The target was a PIN domain-containing protein from Artemia franciscana.

Target sequence: MDLLALDIVFDTNILLKHHLQGLWKLREMAERTVVKMTFLIPQIVLTELHHFSDPELEVFARKARKYIQVLENKGTGLVIETPQDAEQANSLFESKLNDDEILKCCLLMKQRGKDVVLFSDDHMLLIKARIYSLKAFQRRTLP

Starting nanobody, numbered sequentially along the chain: QVQLQESGGGLVQAGGSLRLSCAASGNPDDFYIAGWYRQAPGKEREFVAAISWDGRTNYADSVKGRFTISRDNAKNTVYLQMNSLKPEDTAVYYCASLFRGYWGQGTQVTVSS

Structure prediction before any mutation:
């Protein structure tokens, strides 16, 4: 059986607001399909998850960090961008905006032949992704 | 909200053919990875076929060589061509969209001997 393999990247806001439900739905679907999913966490997303001062956002950020740690400890289904790859990705074009660092992470993996999908509710990041022919989707709010 | 509409099911004699269609209303990206599943009475839902946005396909061993999945991205539609049908192919067939987490309502396929 041939597997379809995808690298899935989440913008920080997706992980904060809907990460558990979105990830569970994707895992549930992947278990019923022949699709292998790897969650790729950009360095900038980890950095953002550690810098919330708002107590409500910090609660969600802490839950997201714990989920990432659990998946990383299991050694399956999650990869954290290495600092070396982040440096190489930053050479693709000039910008130090956090959204552009997420985009560069995706584009480096795409350049290496990976099938990469970005999830974000940031309208401008979605537009930029489409300009570079990167598949990107919004994660809609659940009822 | 995505709605998936299956069509093309029916009653057919063994050795016959049917073509199922699944149309999504809404965003053309709804079928980034799409597939067909089936469920016979008293059995678990099982994988039949999947297709990626760029046309790569995957099939269950039980249907390989007999079924063909295809897509028309302009119509936001996925098809399942079922040839050389057998009574064991009798089931409700469901269309699925991976990233939207949705199932269609299902279409009945009945293969008589």

All structures and binding effects here were computed rather than measured, and reflect how a prediction model judged each interface.

The first round paired Tyr32Phe in the binder's CDR1 with Leu98Ser in CDR3. Tyr32 had rested against the target's Val117, Lys135 and Phe137, and Leu98 against its Met29. From what the model said, the pair likely diminished binding, and the starting design remained the current lead. The variant could not be placed reliably on the target. Losing either the tyrosine hydroxyl or leucine's nonpolar bulk could have been responsible.

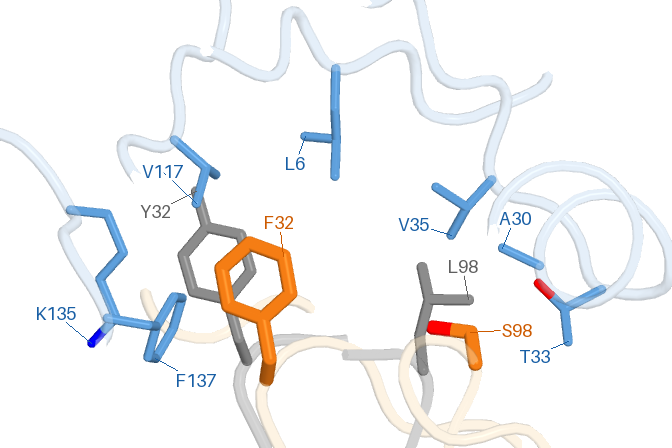
Tyr32Phe and Leu98Ser near target Thr33, Val117, Lys135 and Phe137, with old side chains gray, new ones orange and target residues blue. In every panel, a dashed line is a polar contact in that particular model; only those that persist from model to model count as bonds in the text.

Next came Ser52Arg in CDR2, with Phe99Trp and Arg100Gln in CDR3. Ser52 and Arg100 had only grazed the target's Leu4 and Arg140, respectively, while Phe99 sat among its Leu6, Ile8, Leu26, Met37, Val117, Phe119 and Phe137. Against the current lead, the variant lost on predicted affinity. No dependable pose emerged, though tryptophan may have been too large for that hydrophobic pocket.

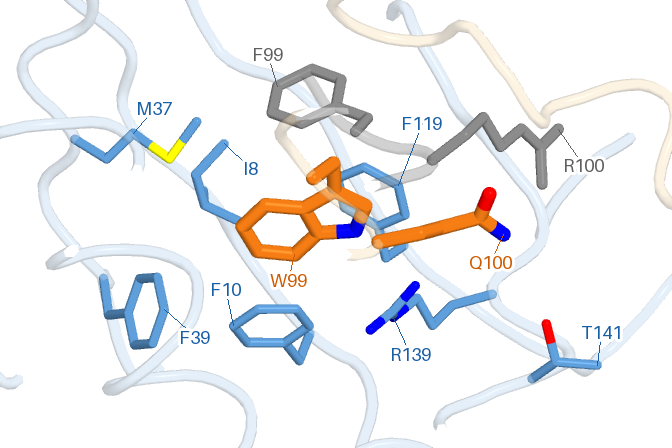
Phe99Trp and Arg100Gln near target Ile8, Met37, Phe119, Arg139 and Thr141.

Round three combined Tyr32Lys, Asn58Arg in CDR2, and Leu98Val. Asn58 had touched the target's Val34, Tyr32 the patch around its Val117, and Leu98 its Met29. With these introduced, computed affinity fell. The binding geometry was uncertain, but lysine offered no flat ring for the patch, and valine may have been too short.

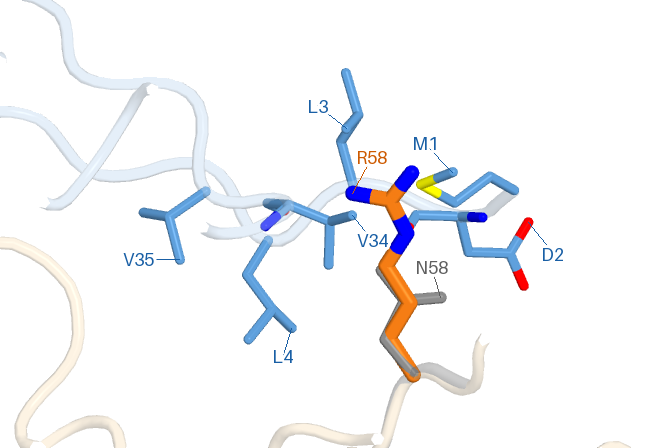
Asn58Arg, laid onto the earlier design's pose, near target Leu3, Leu4, Val34 and Val35.

Round four changed CDR3 with Ala96Pro and Leu98Ile. Ala96 had just brushed the target's helical Met29, against which Leu98 lay. In this variant, predicted recognition of the target was far better, and it became the current lead.

Pro96 still only skimmed Met29, while Ile98 kept that contact and added the target's Val35. The binder also gained hydrogen bonds from Asp29 to target Thr141 and from framework Tyr37 to the backbone of target Val34. Its Trp103 met target Thr33, although Phe99 left target Leu26. Proline may have stiffened the loop and isoleucine may have fitted the nonpolar surface better, but neither was tested alone.

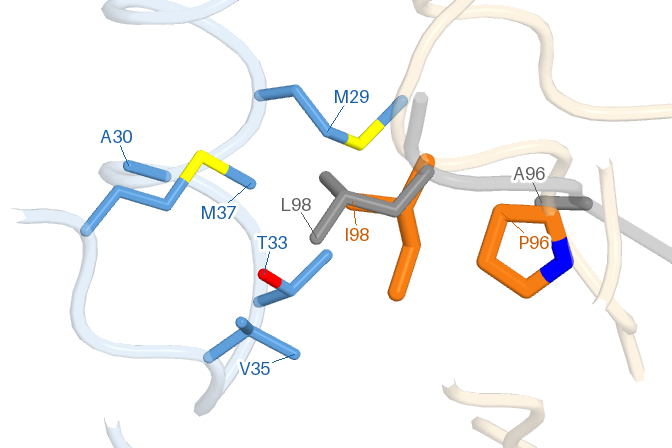
Leu98Ile and Ala96Pro near target Met29, Thr33, Val35 and Met37.

Round five brought Tyr32Arg and, in CDR2, Arg56Gln. In the current lead, Tyr32 hydrogen-bonded to the target's Asp115 and lay against its Val117, Lys135 and Phe137, while Arg56 scarcely reached its Leu3. A binder carrying both mutations was expected to have much lower affinity, and they were dropped. No trustworthy pose was found. Arginine could in principle pair with aspartate, but would replace a ring with a positive charge near the target's Lys135.

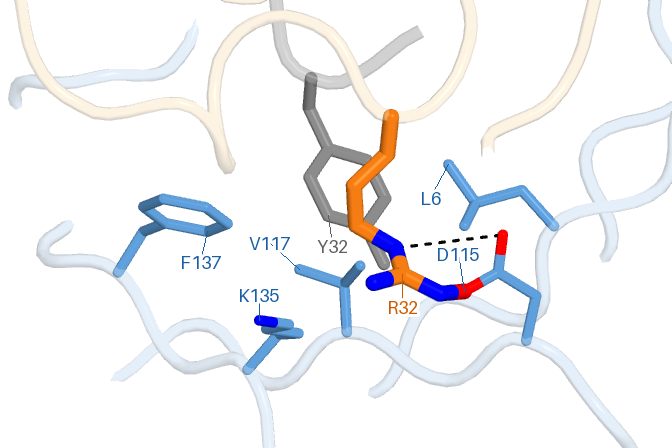
Tyr32Arg near target Leu6, Asp115, Val117, Lys135 and Phe137.

Round six tried Ile33Val in CDR1 with Phe99Tyr and Gly101Ile in CDR3. Ile33 had contacted the target's Val35, and Phe99 its Leu6, Phe119, Phe137 and Thr141. Gly101 had hardly touched its Met29. Once these were introduced, the nanobody became a much weaker binder in the prediction. Its placement was unresolved. Burying a hydroxyl at position 99 could have been costly, though the other mutations may have contributed.

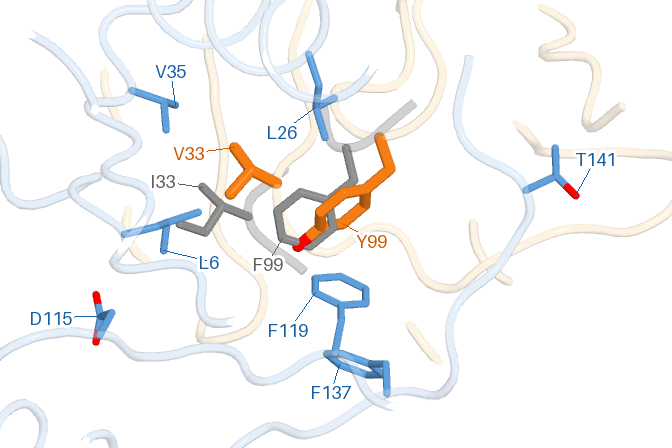
Phe99Tyr and Ile33Val near target Leu6, Val35, Phe119 and Phe137.

Round seven combined Asn27Ser in CDR1, Asn58Lys and Gly101Val. Asn27 had hydrogen-bonded to the target's Thr141, Asn58 had leaned on its Leu3, and Gly101 lay at the edge of its Met29. According to the model, the trio likely enhanced binding, and the variant became the current lead.

Ser27 and Lys58 made only glancing contacts, with target Arg140 and Leu3 respectively. Val101, however, nestled against the target's Lys25, Leu26, Met29 and Pro143, and Pro96 now settled onto that methionine too. Covering nonpolar surface that glycine had left open was the most plausible gain, though it was not isolated. The similar isoleucine in round six may have been too large, or masked by its companion mutations.

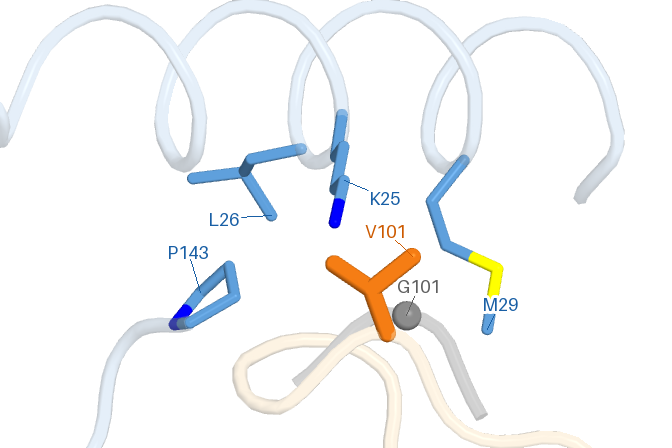
Gly101Val near target Lys25, Leu26, Met29 and Pro143.

Round eight placed Ser97Asp and Tyr102Glu in CDR3, where both old residues had only brushed the target's Met29. Against the current lead, the variant lost heavily on predicted affinity.

Asp97 stayed marginal and Glu102 made no consistent contact. The binder's Ile33 shifted from target Leu6 to Leu4, Trp53 left target Lys135, and Arg100 lost a hydrogen bond to the backbone of target Arg140. New contacts from Lys58 to target Leu3 and Ile98 to target Val35 evidently did not compensate. The added charges may have disturbed the loop, shifting contacts well away from the mutations.

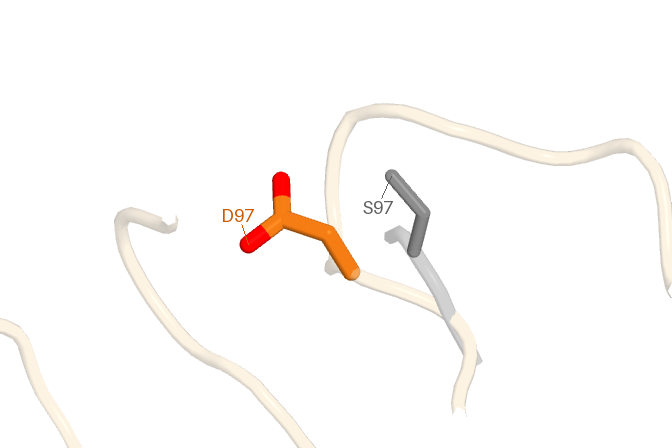
Ser97Asp, with no target residue close enough to be drawn.

Round nine paired Tyr32Trp with Phe99Tyr. Tyr32 had been hydrogen-bonded to the target's Asp115 amid its Leu6, Val117, Lys135 and Phe137, while Phe99 contacted its Leu6, Met37, Phe119, Phe137 and Thr141. With both introduced, modelled affinity fell sharply. No credible pose remained, suggesting that aromatic character alone was not enough at one or both sites.

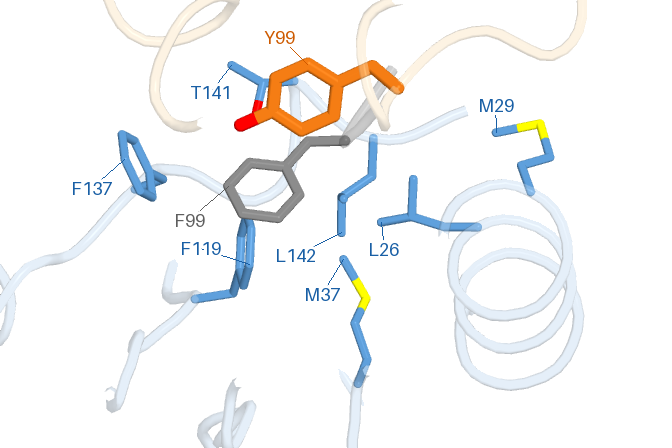
Phe99Tyr near target Leu26, Met37, Phe119, Phe137 and Thr141.

Round ten combined the reversion Lys58Asn with Arg100Glu and Val101Glu. Lys58 had grazed the target's Leu3, and Val101 had covered the patch around its Leu26. Arg100 had touched the target's Thr141 and hydrogen-bonded to the backbone of its Arg140, despite their like charges. Predicted recognition in this variant was far poorer, and the pose was indeterminate. Any relief of repulsion was perhaps outweighed by losing that bond or putting a carboxylate on nonpolar surface.

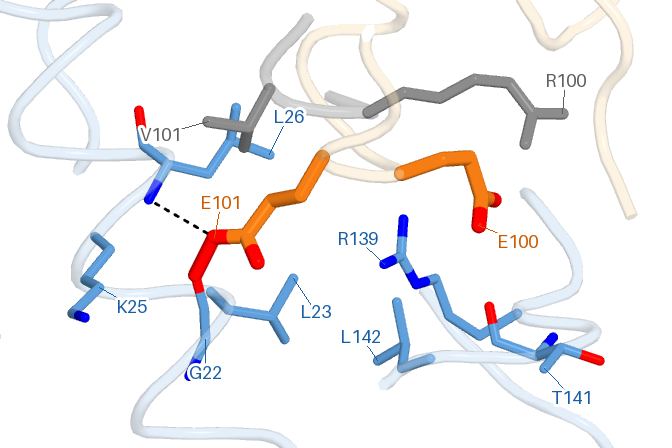
Val101Glu and Arg100Glu near target Lys25, Leu26, Arg139 and Thr141.

Round eleven altered CDR1 with Asp29Asn and Tyr32Trp. Both old residues had touched the target's Phe137, with Tyr32 also bonded to its Asp115. A binder carrying the pair was expected to lose much of its affinity. It found no clear position on the target. Because asparagine nearly matches aspartate in shape, the bulkier tryptophan was a reasonable suspect, though the lost charge could also have mattered.

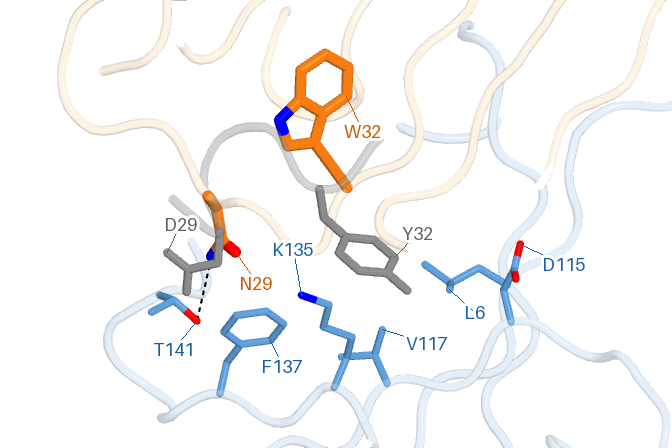
Tyr32Trp and Asp29Asn near target Asp115, Val117, Lys135 and Phe137.

Round twelve tested Asp29Ser, Arg56Tyr and Arg100Lys. Asp29 had lain against the target's Phe137, Arg56 had skimmed its Leu3 and Asp115, and Arg100 had bonded to its Arg140 backbone. Once these were introduced, the nanobody became a far weaker predicted binder. Without a reliable pose, contacts could not explain why, although lysine keeps arginine's charge without its reach or hydrogen-bonding geometry.

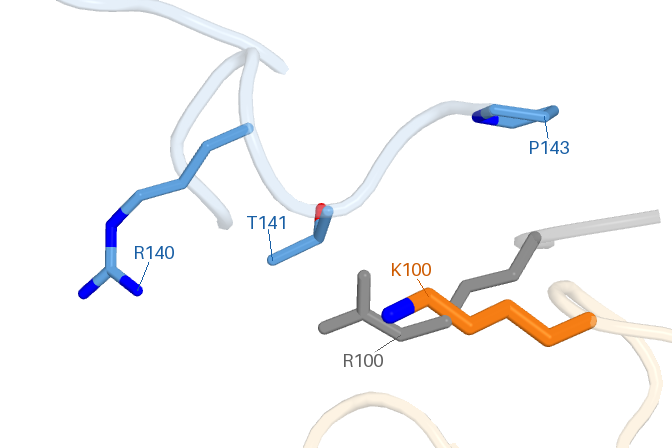
Arg100Lys near target Arg140, Thr141 and Pro143.

Round thirteen introduced Ser27Tyr, Asp29Tyr and Phe99Val. Ser27 had been at the fringe of the target's Arg140, Asp29 against its Phe137, and Phe99 in the pocket lined by its Met37 and Phe119. By the model's account, the set likely diminished binding greatly. The arrangement of the complex was uncertain. Valine probably underfilled the pocket, and the tyrosines may have crowded CDR1.

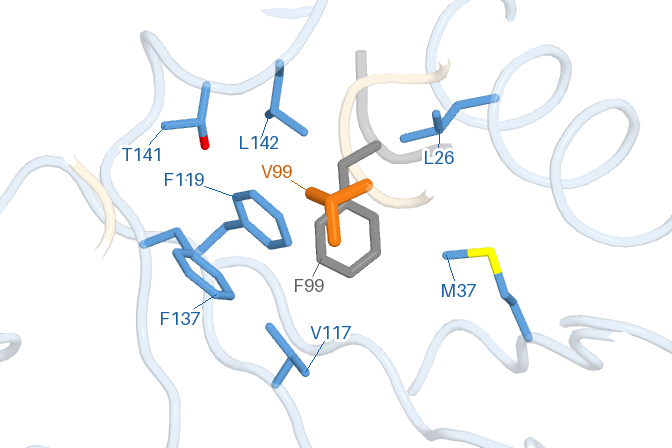
Phe99Val near target Leu26, Met37, Phe119 and Phe137.

Round fourteen combined Tyr32Trp, Lys58Ile and Phe99Val. Lys58 had scarcely met the target's Leu3, whereas Tyr32 and Phe99 both pressed against its Leu6 and Phe137. Against the current lead, the variant lost by a wide margin on computed affinity. No convincing pose emerged. Enlarging one aromatic residue while shrinking its neighbor at the interface may have spoiled their shared fit.

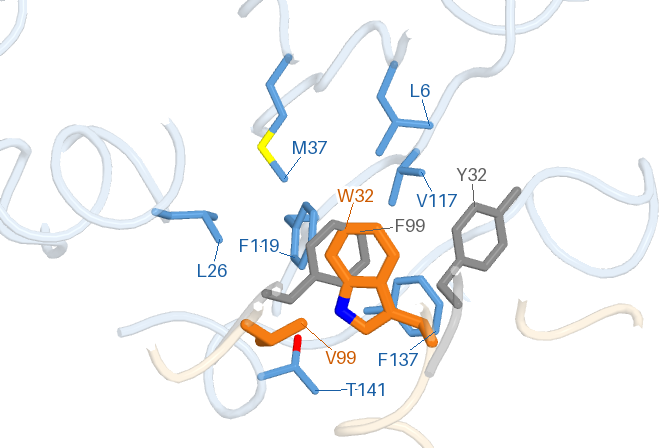
Tyr32Trp and Phe99Val near target Leu6, Met37, Val117, Phe119 and Phe137.

Round fifteen tried Tyr32Lys, Ile98Gln and Arg100Ser. Tyr32 had bonded to the target's Asp115, Ile98 had lain against its Met29, Thr33 and Met37, and Arg100 had reached its Arg140 backbone. With these introduced, predicted affinity fell steeply. The variant could not be positioned with confidence, plausibly because it gave up ring packing, nonpolar contact and a hydrogen bond together.

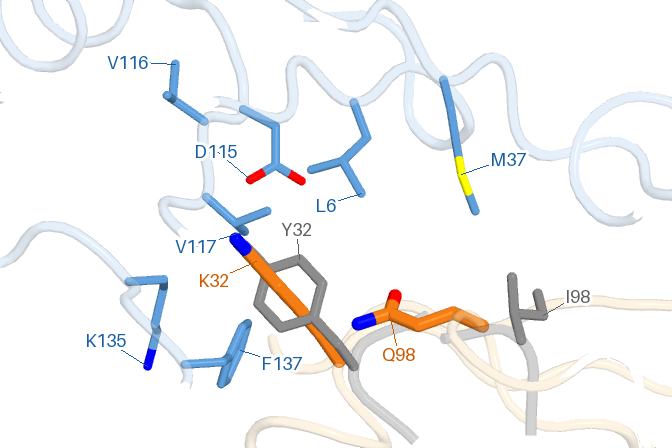
Tyr32Lys and Ile98Gln, laid onto the earlier design's pose, near target Leu6, Met37, Asp115, Val117 and Phe137.

The best design was the one from round seven, carrying Asn27Ser, Asn58Lys, Ala96Pro, Leu98Ile and Gly101Val. It was predicted to bind far better than the starting nanobody, with moderate confidence in the modelled interface.

Final sequence: QVQLQESGGGLVQAGGSLRLSCAASGSPDDFYIAGWYRQAPGKEREFVAAISWDGRTKYADSVKGRFTISRDNAKNTVYLQMNSLKPEDTAVYYCPSIFRVYWGQGTQVTVSS

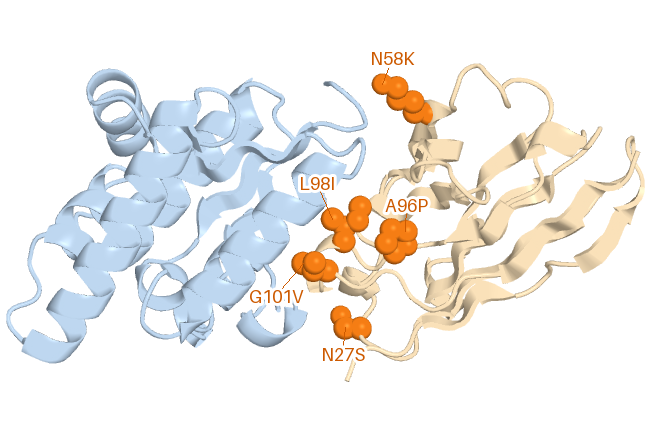
The whole final complex, with the target pale blue, the binder pale orange and side chains that differ from the start as orange spheres.

Overall, the predictions favored a closely fitted, largely hydrophobic CDR3. Phe99 occupied the pocket formed by the target's Leu6, Met37, Phe119 and Phe137, while Pro96, Ile98 and Val101 gathered nonpolar side chains around its Met29. Arg100 supplied a hydrogen bond to the target's Arg140 backbone. In CDR1, Tyr32 offered both a ring for the target's Val117 and Phe137 and a hydroxyl for its Asp115. Support came from Asp29 on target Phe137, Ile33 on target Leu6 and Val35, Trp53 on target Lys135, and framework Tyr37 and Phe47 at target Val34.

The predictions disfavored variants that replaced Asp29, Tyr32, Phe99 or Arg100, even conservatively, as well as those with shorter or polar residues at position 98 or added acidic residues in CDR3. Since every round changed several residues, these preferences were inferred from combinations. They pointed toward keeping the aromatic anchors and filling nearby nonpolar surface with compact hydrophobic side chains.